Mutating a minibinder against a poplar GDSL esterase/lipase

The binder covered a largely hydrophobic surface of a GDSL esterase/lipase from Populus alba x Populus x berolinensis, made up of several strands and the helices and loops around them. In the starting model, this 81-residue minibinder paired its first strand with the target's backbone and laid a helix and further strands alongside.

Target sequence: MGLPNSQPFNSQDGSMEGLRNGVNYGSAHATIISPISQSHSSFNQQLRQVYETFQLLQLQLRQDIAQDFIKSSMFYLSFGKDDYVDLFLRNSSGVMLKYSGQEFARILVNQMVHAIRTLYDANVRKIISTGILPLGCTPRVVWEWYNSTAIHHGTGCVEEVNELVLQYNTMLNEHIVELNLELPDAQIIFCDVYQGMMEVITNPTLYGTNPFSLFPFLRNSSLKLLPIHA

Starting binder: GLLIIIIFLDDDEEDIFDRMAKKRVGAFVVEDDDDRIIFFPLRDKDDDDSEPESIVLKRSSDNGFFSLSEVDDNVPVIPLS

Backbone model:
């Protein structure tokens, strides 16, 4: 039995120590679709940085040790919000003229599925993939769509925007179910951020939380977010 | 916001992840100073489960470590400002 070998792993690998600390590859305004005019990091740029980290790890460790380290690591993926805010909902982008909401969601979900398969091929096994929060309840979207007929009542949220993100969330969840059936040993969790936020917002005493402490963007809204009750 | 986070899980954290993977999971993101993500089981209409266990992914502002842990009893109550 060779040393298994947390010893060389622990004593000699700054990349290992970096992964133990958790590595955040995120950036502001990162989109799944890479627009030509964007200068910030994109989903694909972040994925390239992840694969560079894997390559460095494999240069420092035996292949079986590096593979086991990757298999024991959790990958948290939170994408899609900026694609809606910065592309689909931005009038100057022209994206809404080209694609329906369902077509746009499919493009994004197909990119996410491809990325998850590529991560799996690189020995990733544990993934948390989030849906998109209810963007129609955020102050920026409410403010920009204030005069829209979609705001006119009920929750104070822009229901048309919330429908767009629900199309994405539903489609992503369906594909994650299929990926878990298809990929041996993979554990891919769909986290329903939309449902989670709406339940806390509408039932603050049930969860023992102040919505403004959990979702600070609600504090500065010029519109009240009304609870959704039966 | 956060797009990709990678964390090596120790044995206890791997157990937490495995239990989380067997449930329908909701989440909400706390975008304050602490960079916290709270995962919780979605309640079914059937109820009758023991108290739902929430799971927190949190980054320490001091050392930058992410950790995955269970919240023992309830979702924390945060006072009104």
């Amino acid at each position: 039995m060779g040393l298994p070998n947390s010893q060389p792993f622990n004593s000699q690998d700054g990349s290992m120590e970096g992964l133990r600390n958790g590595v955040n590859y995120g950036s502001a305004h990162a989109t799944i679709i890479s627009p030509i005019s964007q200068s910030h990091s994109s989903f694909n740029q972040q994925l390239r940085q992840v694969y560079e980290t894997f390559q460095l790890l494999q240069l420092q460790l035996r292949q079986d040790i590096a593979q086991d380290f990757i298999k024991s690591s959790m990958f948290y993926l939170s994408f899609g919000k900026d694609d809606y805010v910065d592309l689909f909902l931005r009038n100057s982008s022209g994206v809404m003229l080209k694609y329906s909401g369902q077509e746009f969601a499919r493009i994004l979900v197909n990119q996410m599925v491809h990325a998850i398969r590529t991560l799996y091929d690189a020995n990733v096994r544990k993934i948390i993939s989030t849906g998109i929060l209810p963007l129609g309840c955020t102050p920026r979207v409410v403010w920009e769509w204030y005069n829209s007929t979609a705001i006119h009542h009920g929750t104070g949220c822009v229901e048309e925007v919330n429908e767009l993100v629900l199309q994405y969330n539903t489609m992503l969840n369906e594909h994650i179910v299929e990926l878990n059936l298809e990929l041996p040993d993979a554990q891919i969790i769909f986290c329903d951020v939309y449902q989670g936020m709406m339940e806390v917002i509408t039932n603050p005493t049930l969860y023992g939380t102040n919505p403004f402490s959990l979702f600070p963007f609600l504090r500065n809204s010029s519109l009240k977010l009304l609870p959704i009750h039966a | 916001g956060l797009l990709i986070i990678i964390i090596f899980l120790d044995d206890d954290e791997e157990d937490i992840f495995d239990r989380m993977a067997k449930k329908r999971v909701g989440a909400f993101v706390v975008e304050d100073d602490d960079d916290r993500i709270i995962f919780f089981p979605l309640r079914d209409k059937d109820d009758d489960d023991s108290e739902p266990e929430s799971i927190v992914l949190k980054r320490s502002s001091d050392n930058g470590f992410f950790s995955l842990s269970e919240v023992d009893d309830n979702v924390p109550v945060i006072p009104l400002s």

All structures, and every verdict on binding, came from computation rather than measurement. Each mutant was made from the best design so far, the reference, and compared with it.

1. Relative to the starting design, Gly26Ser with Arg59Tyr made the predicted interaction stronger. Gly26, in the binder's second strand, had only grazed the target's Asp192, whereas serine hydrogen-bonded to that residue's backbone. Position 59 had no lasting target contact as either residue. The new bond is a plausible explanation, but the pose also shifted and neither mutation was tested alone. This mutant became the reference.

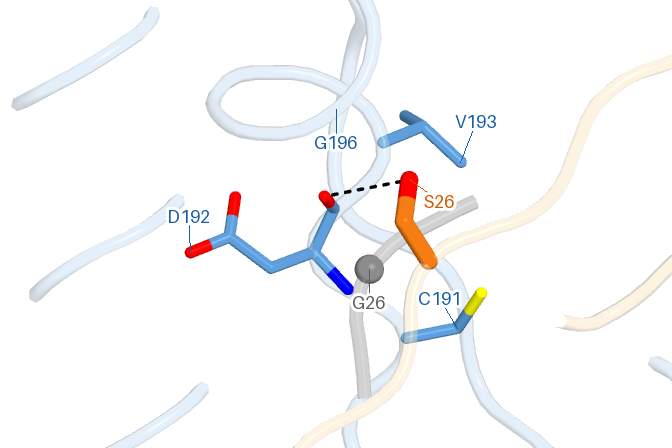
Gly26Ser beside the target's Asp192, with the old side chain gray, the new one orange and target residues blue. Throughout, dashed lines are the polar contacts of just the one model drawn; a bond that most other predictions lack is treated as absent in the text.

2. Introduced into this binder, Phe17Gln with Phe66Ser was a large setback for predicted binding. Phe17, on the binder's helix, had rested against the target's Met74, Lys126, Ile128, Gln187 and Ile189. Phe66 had made a backbone hydrogen bond to the target's Asn21 and lain against Gly22. The mutant could not be placed reliably. Trading aromatic rings for smaller polar groups probably removed important packing, though the loss could not be divided between the sites.

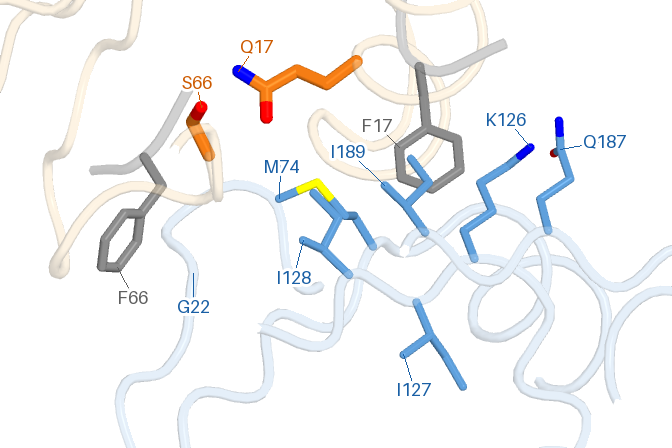
Phe17Gln and Phe66Ser laid onto the earlier pose, near the target's Gly22, Met74, Lys126, Ile128 and Ile189.

3. The expectation for Met20Gln with Pro79Arg was much weaker binding. Met20, also on the helix, had touched the target's Ile128 and Ile189, while Pro79, in the binder's tail, only brushed Ser213. No trustworthy pose emerged. An amide is a poor partner for isoleucines, which may explain the result, although replacing the rigid proline could also have mattered.

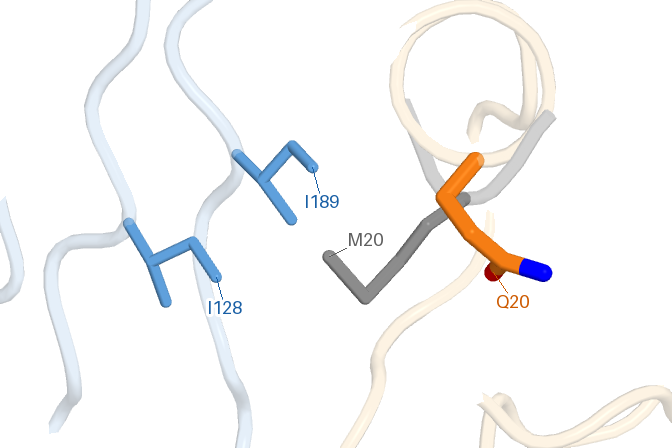
Met20Gln with the target's Ile128 and Ile189.

4. Glu31Gln with Leu68Thr made an equivalent binder in the prediction. Glu31, in the second strand, had touched the target's Pro216 and formed a salt bridge with Arg219; neutral glutamine kept neither contact. Leu68 had skimmed the target's Met74, and in the shifted pose Thr68 met Ser27. The salt bridge thus seemed dispensable, unless gains elsewhere offset it. The reference stayed.

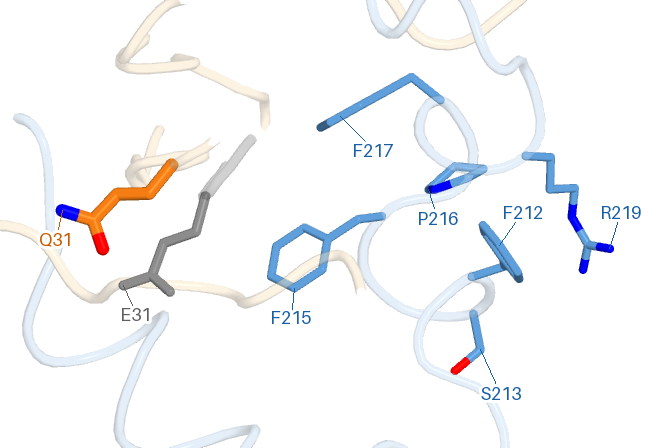
Glu31Gln near the target's Pro216 and Arg219.

5. The Leu2Phe and Ile78Val mutant had its predicted binding judged equivalent. Near the binder's N-terminus, Phe2 kept the backbone bond to the target's Ser27 and the contacts with Ala30 and Phe79, exchanging Thr31 for Ser42, Phe43 and Gln46. In the tail, the shorter Val78 lost the target's Leu214 and hardly reached Gly208. The ring's wider reach brought no net gain in this pairing.

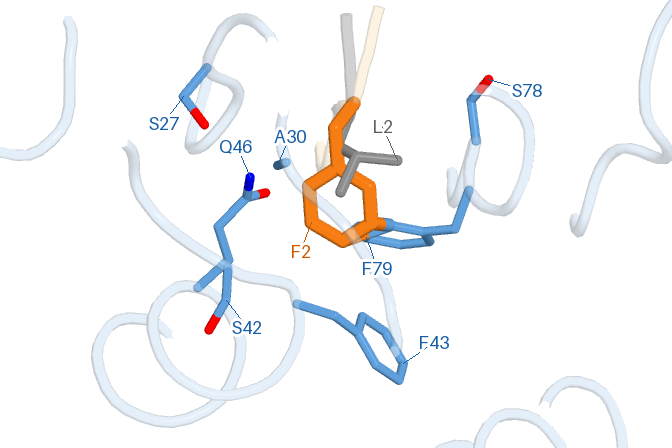
Leu2Phe among the target's Ser27, Ala30, Phe43, Gln46 and Phe79.

6. With Leu9Met and Ile78Met, predicted binding stayed put. Just past the first strand, Met9 preserved leucine's backbone bond to the target's Ser72 and its packing against Met74, and also reached Lys126. Met78 lost the target's Leu214 and only grazed Tyr207. Like the valine before it, this suggested that the tail's hold on Leu214 counted for little.

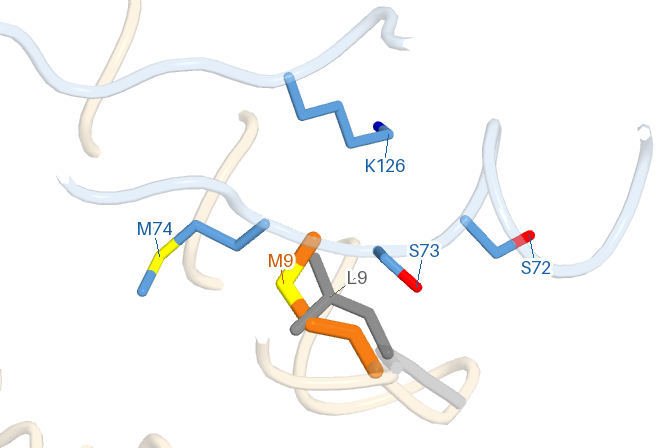
Leu9Met beside the target's Ser72, Met74 and Lys126.

7. Met20Ser with Phe65Thr made the modelled interaction far weaker. Serine lost methionine's contact with the target's Ile128 and scarcely reached Ile189. In the binder's fifth strand, Thr65 kept only a trace of the ring's contact with the target's Asn21. Both polar replacements of Met20 had now fared badly, though neither came alone. Mutant 4 had lost the same methionine contacts without penalty, so Met20 may also have supported the binder's own fold.

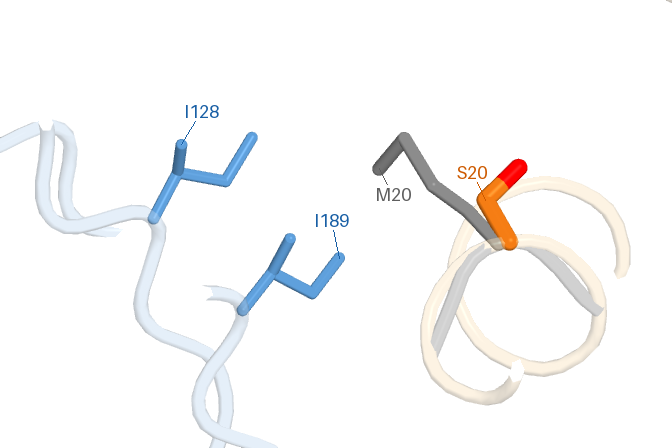
Met20Ser with the target's Ile128 and Ile189.

8. Phe17Arg with Phe28Leu was a severe setback for computed binding. The model gave no dependable pose. Arginine would bring a positive charge onto the target's Met74 and Ile189 and close to Lys126, while leucine would offer less surface than Phe28 had presented to the target's Leu214 and Phe215. Together with mutant 2, this pointed to a need for nonpolar bulk at position 17, without isolating it.

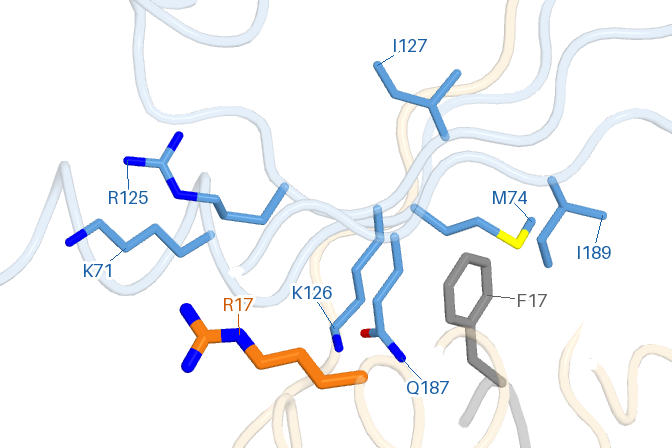
Phe17Arg laid onto the earlier pose, near the target's Met74, Lys126, Gln187 and Ile189.

9. Phe8Ala with Pro41Ile was expected to strengthen binding. At the end of the first strand, Phe8 had lain against the target's Phe69 and Ser72; in the shifted pose, alanine touched Arg20 and Phe69. The binder's Phe17 also gained the target's Ile127, and its Val25 gained Ile189. Position 41 made no stable target contact before or after, but isoleucine suits a strand better than proline, which lacks a backbone NH. Either mutation could have helped the binder settle. This became the reference.

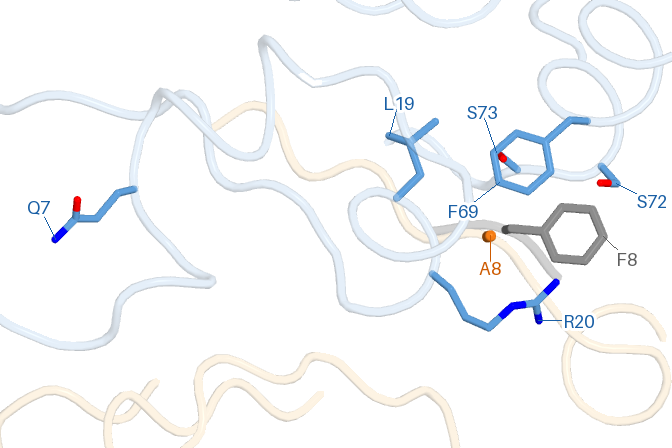
Phe8Ala beside the target's Arg20, Phe69 and Ser72.

10. Against the new reference, Leu2Ile with Asn63Asp gave an equally good predicted binder. Leu2 had contacted the target's Ala30, Phe79 and Asp82, whereas isoleucine merely brushed Asn24, Gly26 and Ser78. Loop position 63 did not engage the target in either form. Packing at position 2 apparently contributed little, consistent with the earlier phenylalanine.

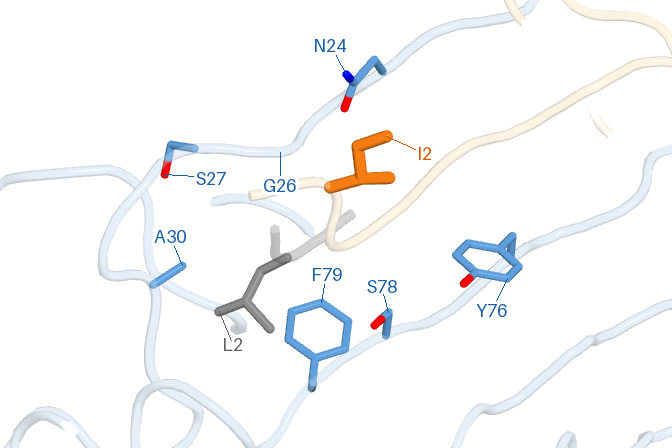
Leu2Ile near the target's Asn24, Gly26, Ala30, Ser78 and Phe79.

11. For Ile7Val with Ala8His, modelled binding was judged about the same. Val7 retained both the backbone bond and the packing with the target's Met74. His8 kept alanine's contacts with the target's Arg20 and Phe69, added Ser72 and hydrogen-bonded to the Phe69 backbone. A ring was evidently tolerated here, so small size alone was unlikely to explain the gain in mutant 9.

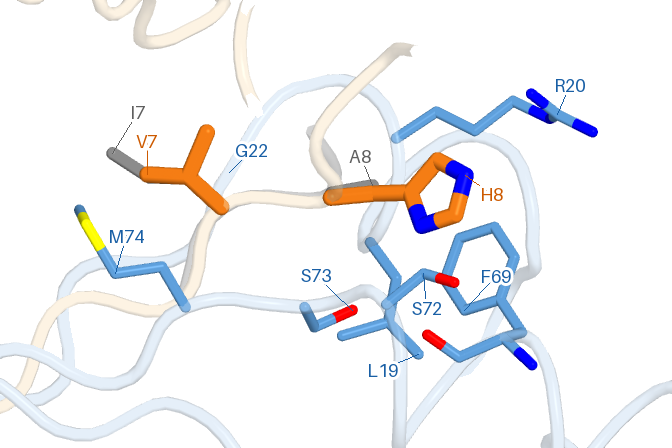
Ala8His and Ile7Val with the target's Arg20, Phe69, Ser72 and Met74.

12. With Asp32Asn and Arg43Ser, computed binding held level. In the second strand, Asn32 exchanged aspartate's hydrogen bond to the target's Asn220 for one to Ser222, and also touched Leu223. In the third strand, Ser43 gave up arginine's salt bridge to the target's Glu199. Again an ion pair went without net cost, perhaps because water competes well for such charges.

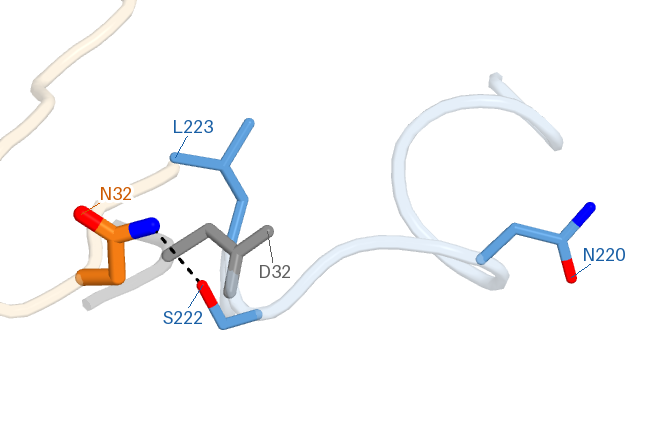
Asp32Asn near the target's Asn220, Ser222 and Leu223.

13. Ala8Gln with Glu14Phe made the predicted interaction neither stronger nor weaker. Gln8 still touched the target's Arg20 and Phe69 and added a hydrogen bond to Ser72. On the helix, Phe14 lay against the target's Lys126 as glutamate had, suggesting that this contact did not depend on charge. The extra hydrogen bond, like histidine's, brought no evident benefit.

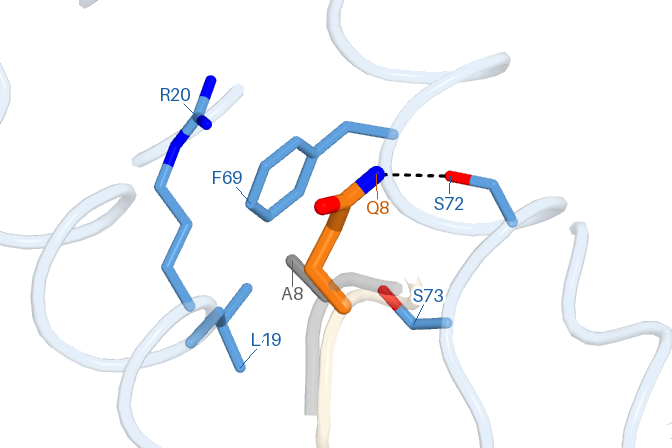
Ala8Gln beside the target's Arg20, Phe69 and Ser72.

14. Introduced together, Arg36Leu and Asn63Thr improved predicted binding. Neither position 36, in the third strand, nor position 63, in a loop, had a persistent target contact before or after, so the contacts did not explain the gain. An effect on the binder's own structure is possible. Both mutations were carried into the reference.

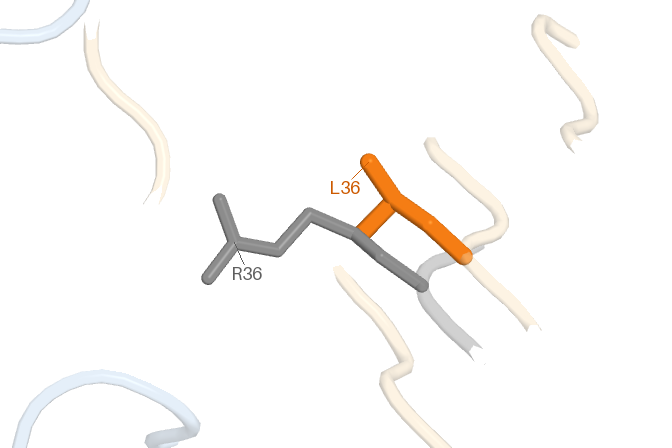
Arg36Leu, with no target residue close enough to be drawn.

15. Ile5Met with Arg24Lys was expected to leave binding unchanged. Ile5 had paired with the backbone of the target's Tyr76 and leaned on its side chain; Met5 instead paired with Val23 and touched Thr53 and Phe75. Lys24 lost arginine's hydrogen bond to the target's Gln195. The binder's Leu2 took over from Leu3 in bonding to the target's Ser78, so the first strand appeared to have slipped by one residue.

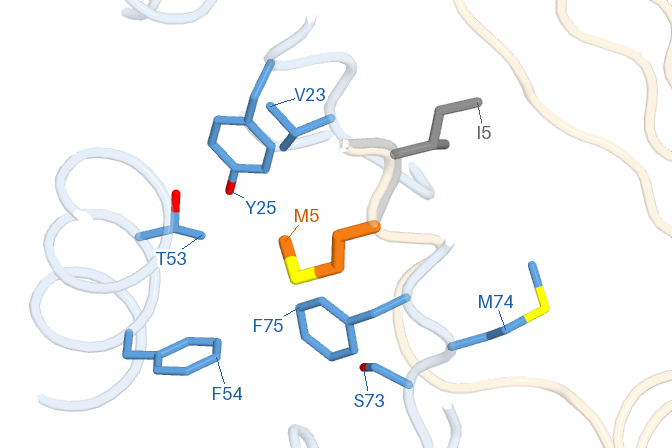
Ile5Met among the target's Val23, Thr53 and Phe75.

16. Ile7Met with Val77Ala produced an equivalent binder in the model. Met7 left isoleucine's backbone bond and packing with the target's Met74 and lay against Leu19, Phe69 and Ser73. Val77 had no regular target contact, and alanine just grazed Leu214. The first strand seemed to slip again, probably at little cost because its run of similar hydrophobic residues could fill the same sites in either register.

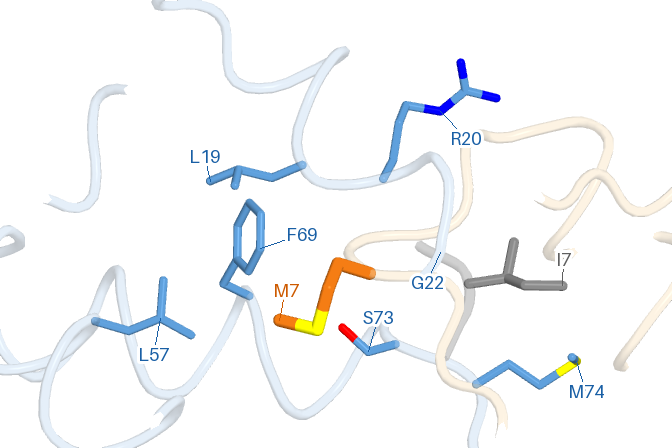
Ile7Met near the target's Leu19, Phe69, Ser73 and Met74.

The best design was mutant 14, carrying Phe8Ala, Gly26Ser, Arg36Leu, Pro41Ile, Arg59Tyr and Asn63Thr. Its predicted binding was far better than the starting design's, and its interface was modelled with confidence.

Final binder: GLLIIIIALDDDEEDIFDRMAKKRVSAFVVEDDDDLIIFFILRDKDDDDSEPESIVLKYSSDTGFFSLSEVDDNVPVIPLS

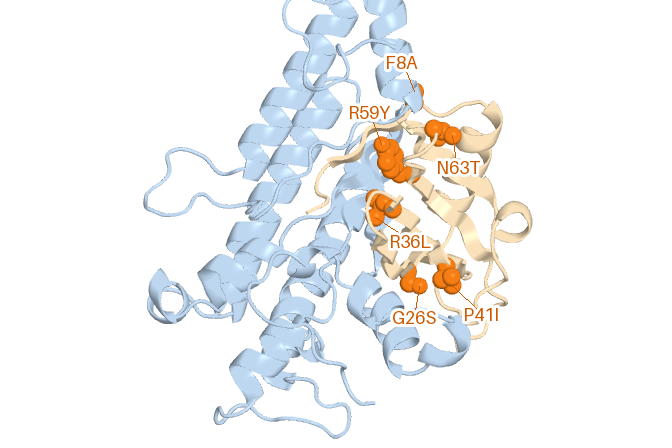
The final complex, with the target pale blue, the binder pale orange and side chains that differ from the start as orange spheres.

For this target, the predictions favor a hydrophobic strand at binder positions 3 to 8, hydrogen-bonded to the target's backbone at Val23, Tyr25, Met74, Tyr76 and Ser78, with aliphatic side chains such as Ile4 and Ile6 against its Tyr25 and Val50. They favor a helix that sets Phe17 on the target's Met74, Ile128 and Ile189, with Met20 retained. In the second strand, the best model paired the binder's Val25 and Ala27 with the target's Asp192, placed Ser26 against it, and rested Phe28 on Met197, Val200 and Tyr207. Binder positions 2, 8, 14 and 78 appeared permissive, and the salt bridges from positions 31 and 43 expendable. The changes to avoid, on these predictions, are polar or charged residues at 17 and 20 and, less certainly, loss of the rings at 28, 65 and 66 or of Pro79, bearing in mind that each was tested only as part of a pair.